# Mutating a nanobody against an integrase DNA-binding protein

The target was an integrase DNA-binding domain-containing protein from Enterobacterales.

Target sequence: MPLNARQIETAKPQDKEYKLTDGAGLYLLIKPNRAKYWRLKYRVAGKEKKLSIGVYPDISLAEARLKREEARKIVATGGDPSER

Starting nanobody, numbered sequentially rather than by an antibody scheme: EVQLLESGGGLVQPGGSLRLSCAASGFNFSDHSMSWVRQAPGKGPEWVSGIGWDGKKKYYADSVQGRFTISRDNSKNTLYLQMNSLRAEDTAVYYCARPQLVTRSDDEYEFSGFSRGQGTLVTVSS

Co-folded model of the target and the binder:
């Protein structure tokens, strides 16, 4: 199921890092030091790759979802993400 | 080169409306999501709204939800922000932004910032 604000706000750090998934490869990585990072897991030519999107709450759930769309479009079209 | 040119800012009373435009050139506009980011005097940048490449999915910061509407016209390479029910706290320079994505390593990419224009000033004051 997709994330909502309550799940993110009630998530507490644990002894090991863990993930809260939003779907289509987007997840929030919760570090033991309380840091929360948005990451996107995706595949290109059969290889699994990861995108660093940003730090919660500086990057909100809404903005992270938009960045997921941008990254997935670039990957799906075979684009070069570093092409400016 | 990527160029983004914002326009449509001005002075407006609280409760009023403005429509911002952003003319894009130097890249395939219809292949990219786009955002509006604003910066109030003495404050850091705040992401306001974003729209997917085809215009179907739209996202808003909580502070503007229900008052602002983002849209795009891919045939004109133009991004829009319709701002209604404006408040004094909406006073800021508004920037049109395209995220930049770069490779960090074999298995990782990251957003390395945004291409953005020079901005257009919106002042909400009685």
């Amino acid at each position: 199921m997709p994330l909502n604000a309550r799940q993110i706000e009630t998530a507490k750090p644990q002894d090991k890092e863990y993930k809260l998934t939003d779907g289509a490869g987007l997840y929030l990585l919760i570090k033991p030091n309380r840091a929360k990072y948005w990451r996107l897991k995706y595949r290109v030519a059969g290889k699994e790759k990861k995108l660093s999107i940003g730090v919660y709450p500086d990057i909100s759930l809404a903005e992270a979802r938009l960045k997921r769309e941008e990254a997935r479009k670039i990957v799906a079209t075979g684009g070069d993400p570093s092409e400016r | 080169e990527v160029q983004l040119l914002e326009s449509g800012g001005g002075l407006v009373q609280p409760g009023g409306s403005l429509r911002l435009s952003c003319a894009a050139s130097g890249f395939n506009f219809s292949d990219h999501s786009m955002s509006w980011v604003r910066q109030a005097p003495g404050k850091g940048p705040e992401w306001v709204s974003g729209i997917g490449w085809d215009g179907k999915k739209k996202y808003y910061a909580d502070s503007v939800q229900g008052r602002f509407t983002i849209s795009r016209d891919n045939s004109k390479n133009t991004l829009y922000l319709q701002m209604n029910s404006l408040r004094a706290e909406d006073t800021a320079v508004y920037y049109c932004a395209r995220p930049q994505l770069v490779t960090r390593s074999d298995d990782e990419y990251e957003f390395s910032g945004f291409s953005r224009g020079q901005g257009t000033l919106v002042t909400v004051s009685s």

All structures and binding effects here are computed predictions that would need confirming by experiment.

1. The first mutant combined K57V, Y59Q and Q100E. In the nanobody's CDR2 loop, Lys57 formed a salt bridge with target Glu69, and Tyr59 lay against target Ala62, Arg65, Leu66 and Glu69. Gln100 in CDR3 had no consistent partner. For this variant, predicted affinity declined. It could not be placed reliably on the target, perhaps because it lost both a charge pair and a ring covering the helix.

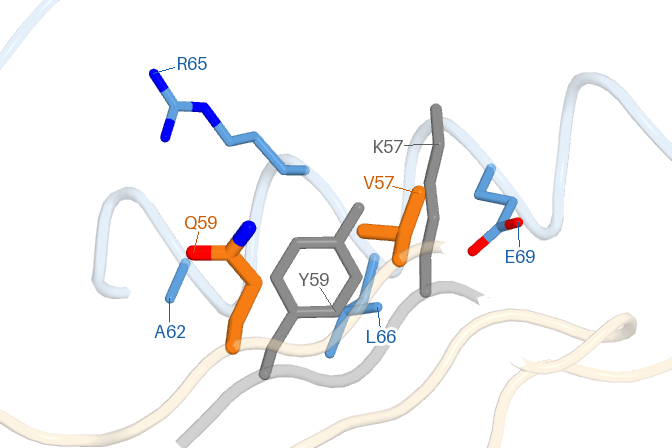
Y59Q and K57V beside target Ala62, Arg65, Leu66 and Glu69, with old side chains in gray, new ones in orange and target residues in blue. These views use one predicted model apiece and draw its polar contacts as dashes; the discussion ignores those that don't recur across predictions.

2. Next came Y59R, P99K and Y109F. Tyr59 covered the target helix, and Pro99 in CDR3 grazed its Glu70. Tyr109, also in CDR3, touched target Tyr42, Lys49, Leu51 and Pro81 and made backbone hydrogen bonds with Lys50 and Ser52. Computed affinity stood below that of the starting design. The binding geometry was uncertain, and no single mutation could be blamed.

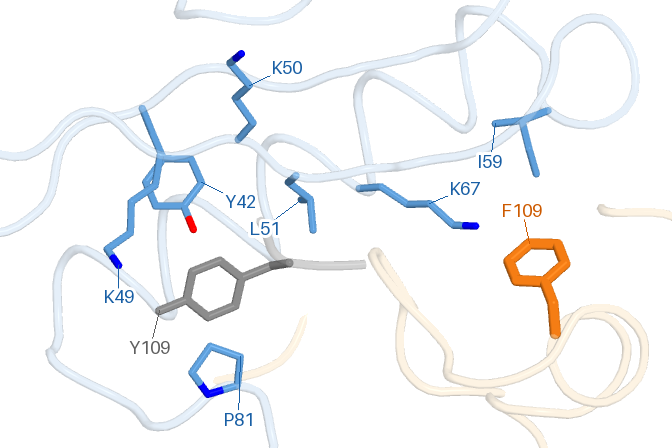
Y109F overlaid on the earlier pose, near target Tyr42, Lys49, Leu51 and Pro81.

3. F111D replaced a CDR3 ring that rested on target Leu51, Ile53, Lys67 and Glu70, with its backbone bonded to Ser52. In silico, this looked like a downgrade. No dependable complex emerged, plausibly because a small, charged aspartate suits the greasy leucine and isoleucine poorly.

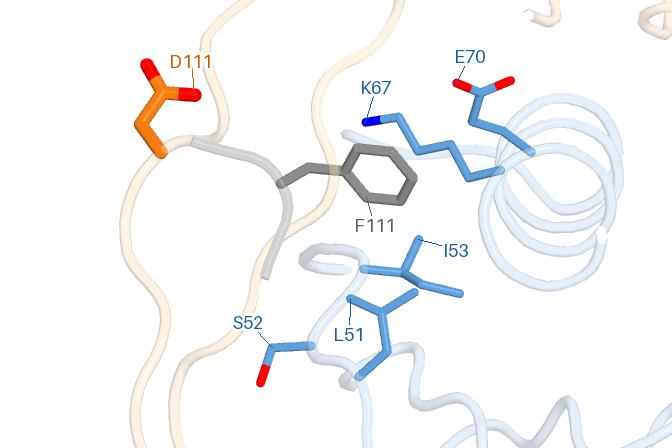
F111D overlaid on the earlier pose, among target Leu51, Ser52, Ile53, Lys67 and Glu70.

4. D31Y changed a CDR1 aspartate that brushed target Glu70 and Lys73. The mutant showed reduced predicted binding. Its placement was unresolved, though an acid near that lysine may have offered an attraction that tyrosine could not.

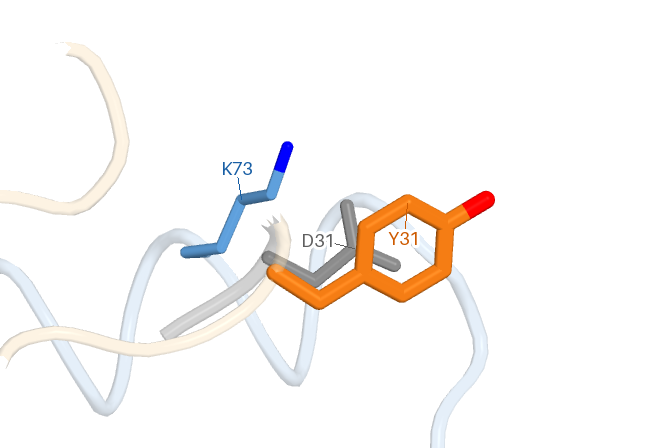
D31Y beside target Lys73.

5. P99L swapped out the CDR3 proline that grazed target Glu70. Modelled affinity improved, making this the best design so far. Leu99 packed against target Lys67 and Glu70, probably because its longer side chain could reach their hydrocarbon stems. Elsewhere, the nanobody gained contacts with target Val44 and Val75, while losing hydrogen bonds to Glu70 and Ser52 and some packing against Glu69.

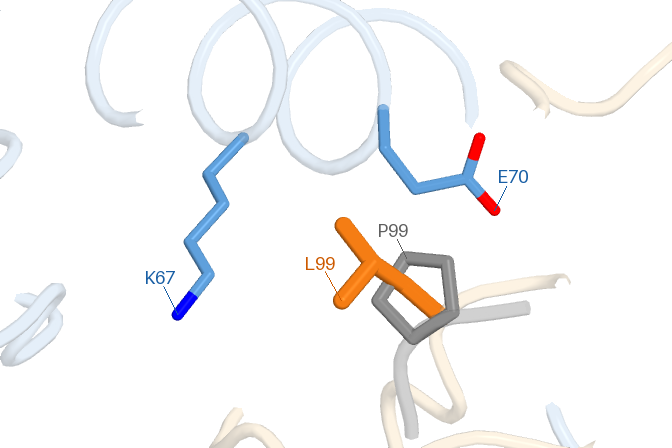
P99L beside target Lys67 and Glu70.

6. S35K, Y109R and F111Y were added to the P99L design. There, Ser35 in CDR1 skimmed target Leu66, Tyr109 lay against target Tyr42 and Val75, and Phe111 covered target Leu51, Ile53 and Lys67. Expected affinity fell below that of the best design so far. With three changes and no trustworthy structure, the cause stayed open.

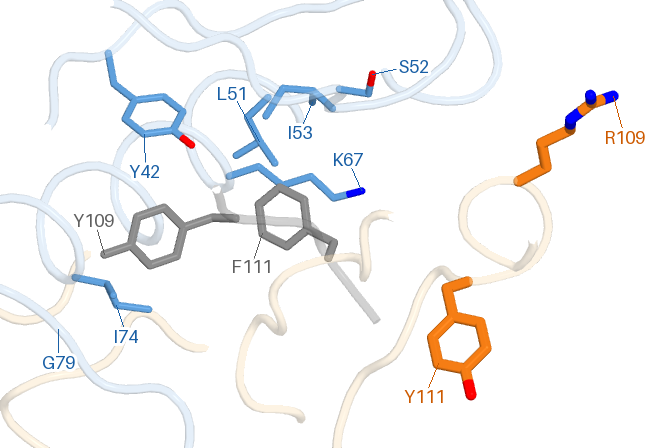
Y109R and F111Y overlaid on the earlier pose, near target Tyr42, Leu51, Ile53, Lys67 and Ile74.

7. F111L put leucine in place of the ring on target Leu51, Ile53 and Lys67. The calculation pointed to a weaker binder. Leu111 made no lasting contact, and the nanobody shifted, gaining some contacts but separating its Trp47 from target Leu66 and its Leu101 from target Ile74. Apparently the site needed phenylalanine's shape as well as its hydrophobicity.

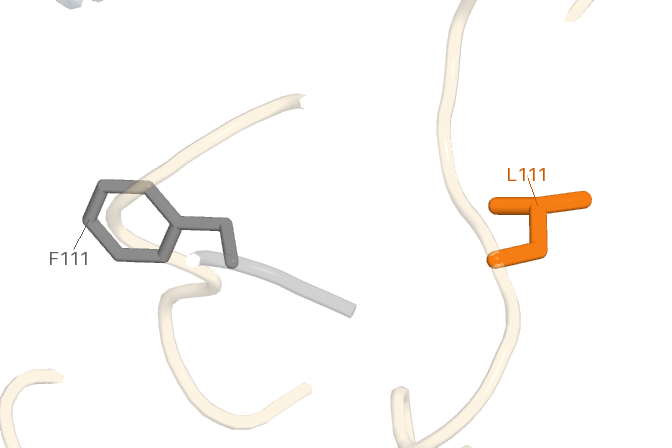
F111L, with the previous nanobody overlaid on the mutant's pose.

8. G50S, R98K and Y109G came together. Gly50 in CDR2 lightly touched target Leu66, Arg98 in CDR3 had no regular partner, and Tyr109 engaged target Tyr42 and Val75. The mutant showed weaker modelled binding. It sat differently on the target, with Ser50 skimming target Glu63 and Leu66 and neither Lys98 nor Gly109 holding a contact. Losing the tyrosine ring was a plausible cause, though this mutant did not isolate it.

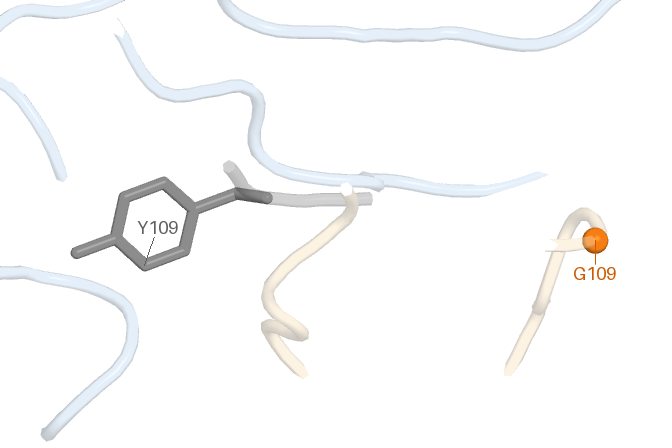
Y109G, with the previous nanobody overlaid on the mutant's pose.

9. Y109R alone replaced the tyrosine that lay against target Tyr42 and Val75 and formed a backbone hydrogen bond with the former. Predicted affinity dropped. Arg109 only brushed target Tyr37, and the nanobody moved, losing packing at target Leu66, Glu70 and Lys73. A flexible, charged side chain was probably a poor substitute for a ring on this largely nonpolar patch.

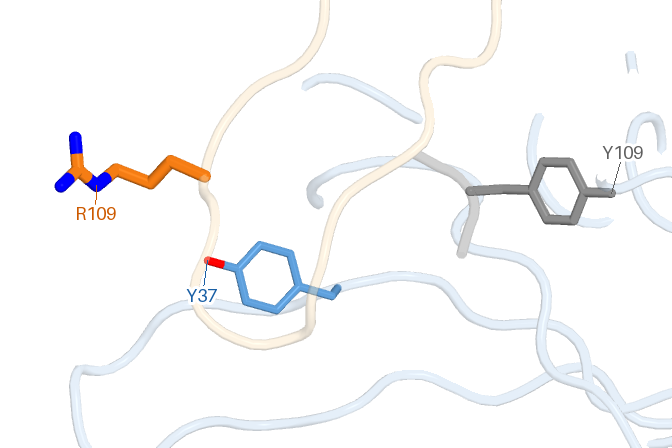
Y109R near target Tyr37, with the previous nanobody overlaid on the mutant's pose.

10. This mutant carried H32Y, E108D and F111S. His32 in CDR1 hydrogen-bonded to target Glu70, Glu108 in CDR3 grazed target Tyr42 and Lys49, and Phe111 covered target Leu51, Ile53 and Lys67. Computed affinity stood below that of the best design so far. No clear binding mode emerged. Removing the Phe111 ring likely hurt, as it had before, but the other mutations may have contributed.

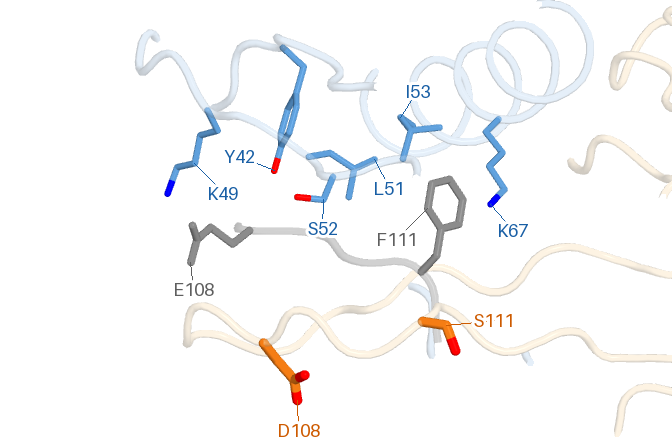
F111S and E108D overlaid on the earlier pose, near target Tyr42, Lys49, Leu51, Ile53 and Lys67.

11. F111Y alone added a hydroxyl to the ring resting on target Leu51, Ile53 and Lys67. In silico, it looked like a large downgrade. The complex could not be modelled with confidence. The site may have lacked room for the extra oxygen, or a hydrogen-bond partner to repay the cost of burying it.

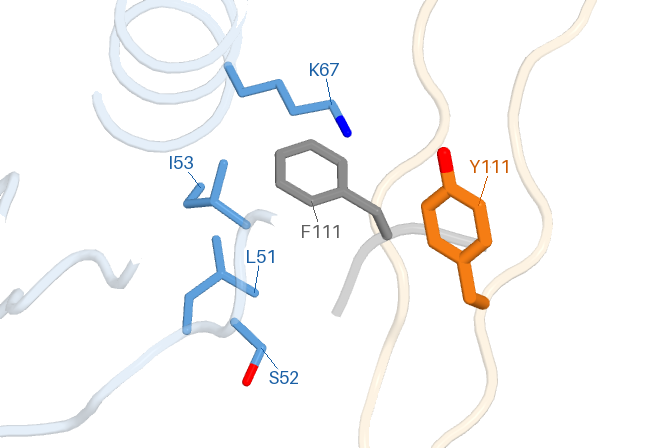
F111Y overlaid on the earlier pose, among target Leu51, Ser52, Ile53 and Lys67.

12. H32T changed the histidine that both leaned on target Glu70 and hydrogen-bonded to it. The mutant showed greatly reduced predicted binding, and its position on the target was uncertain. Threonine can also donate a hydrogen bond, but its short, branched side chain probably could not reproduce histidine's geometry.

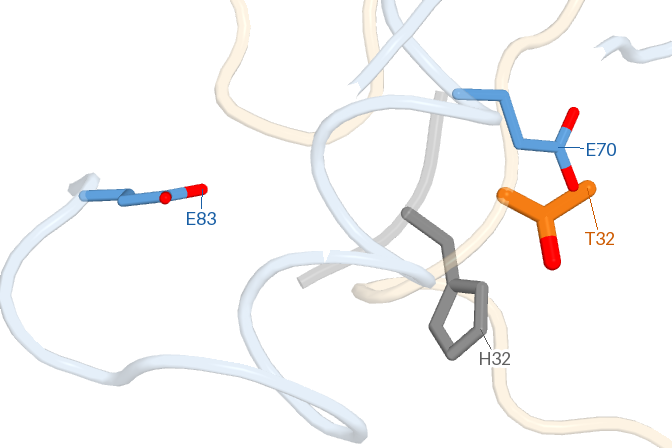
H32T with target Glu70 and Glu83.

13. D31E, K57R and T103I changed all three CDRs. Asp31 and Lys57 formed salt bridges with target Lys73 and Glu69, respectively, while Thr103 skimmed target Pro81. Modelled affinity rose, and all three joined P99L in the best design so far. Glu31 kept its salt bridge, Arg57 only grazed target Glu69, and Ile103 brushed target Arg84. A new salt bridge from nanobody Arg98 to target Glu83 may have helped, but no one mutation could be credited.

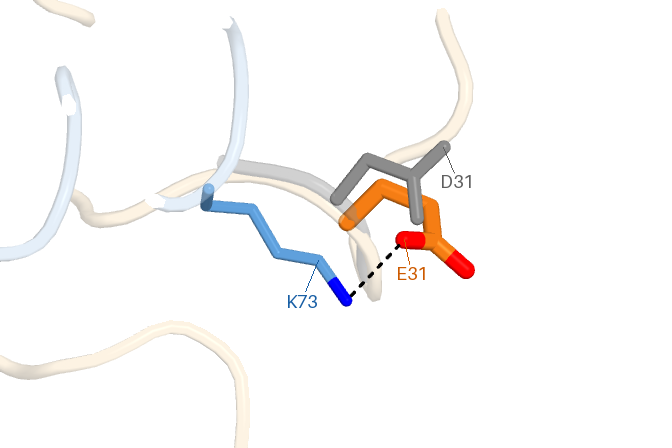
D31E beside target Lys73.

14. I103D replaced the new CDR3 isoleucine, which made only glancing contact with target Arg84. Expected affinity stood far below that of the best design so far. No reliable arrangement was found, and the contacts did not explain the loss, since an acid near arginine would ordinarily seem favorable.

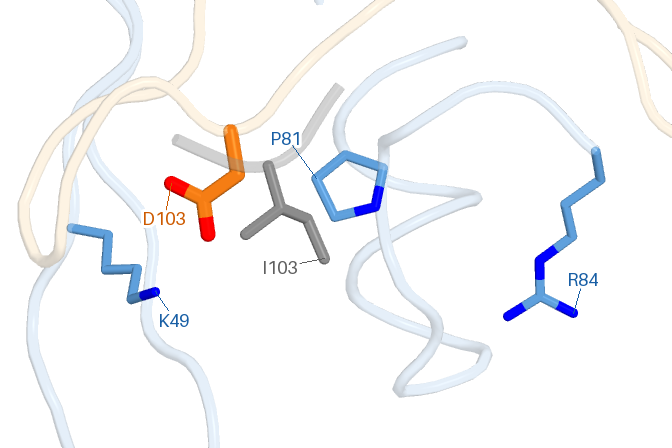
I103D with target Lys49, Pro81 and Arg84.

15. F114Y added a hydroxyl to a CDR3 ring that just reached target Glu63. By computation, this was a large upgrade, and it became the best design so far. Tyr114 hydrogen-bonded to that glutamate, suggesting that the hydroxyl paid off because an acceptor was within reach. Nanobody Phe111 also gained contact with target Ala71, although some packing at target Lys73 and the salt bridge to target Glu83 were lost.

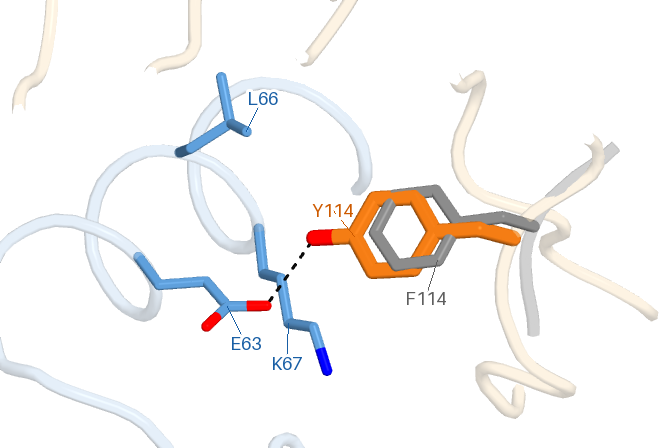
F114Y with target Glu63, Leu66 and Lys67.

16. E110W exchanged a CDR3 glutamate that lightly touched target Leu51 for tryptophan. The mutant showed sharply reduced binding in the prediction. Trp110 settled against target Ser52, a contact that did not explain the decline. Its bulk, or the lost charge, may have disturbed the loop between nanobody Tyr109 and Phe111.

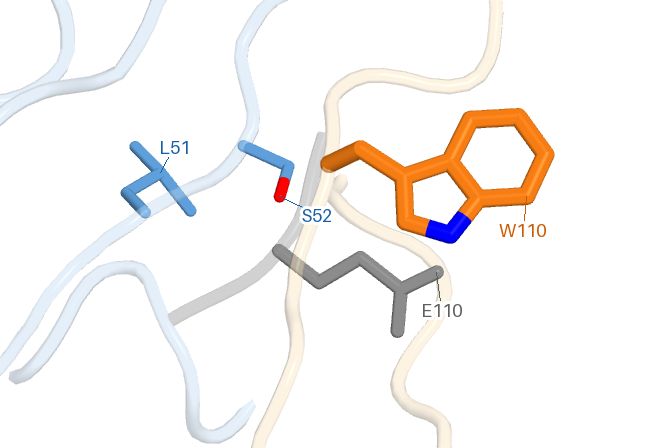
E110W beside target Leu51 and Ser52.

17. L101V shortened a CDR3 side chain that spanned target Leu51, Ala71 and Ile74. For this variant, computed affinity declined. Val101 retained only the Ile74 contact, presumably because it was too short to bridge the target's strand and helix.

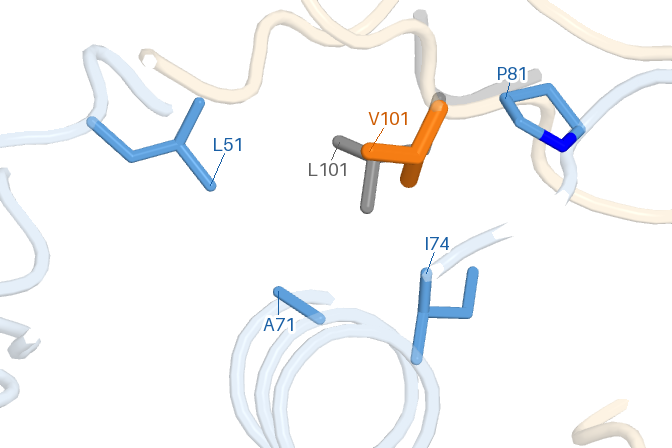
L101V among target Leu51, Ala71, Ile74 and Pro81.

The best design overall was mutant 15, which carried D31E, K57R, P99L, T103I and F114Y. It was predicted to bind far better than the start, with a confidently modelled interface.

Final sequence: EVQLLESGGGLVQPGGSLRLSCAASGFNFSEHSMSWVRQAPGKGPEWVSGIGWDGKRKYYADSVQGRFTISRDNSKNTLYLQMNSLRAEDTAVYYCARLQLVIRSDDEYEFSGYSRGQGTLVTVSS

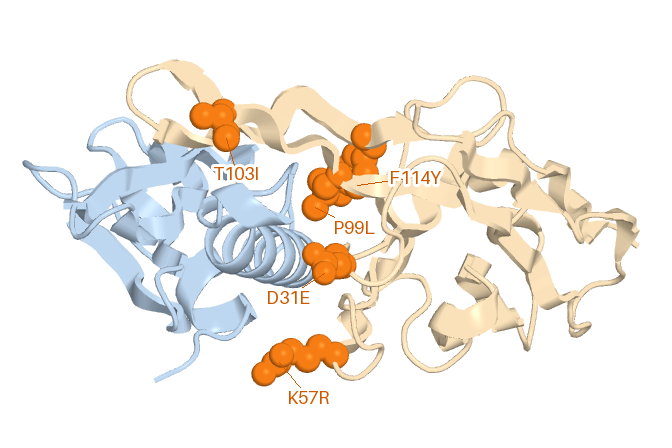
The final complex, with the target in pale blue, the nanobody in pale orange and side chains that differ from the start as orange spheres.

Against this target, the predictions favored closely fitted hydrophobic side chains in CDR3. These were Phe111 on target Leu51, Ile53, Lys67 and Ala71; Leu101 across target Leu51, Ala71 and Ile74; Tyr109 on target Tyr42, Ile74 and Val75; and Leu99 along target Lys67 and Glu70. The nanobody's Trp47 and Tyr59 added aromatic cover around target Ala62 and Leu66, though neither was tested alone.

Along the target helix, the predictions favored hydrogen-bond donors facing the glutamates: nanobody Tyr114 for Glu63, Tyr59 for Glu69, and His32 and Ser33 for Glu70. An acid at nanobody position 31 suited target Lys73. They argued against replacing the nanobody's Phe111, even with leucine or tyrosine, against shortening His32 or Leu101, and against aspartate at 103, arginine at 109 or tryptophan at 110.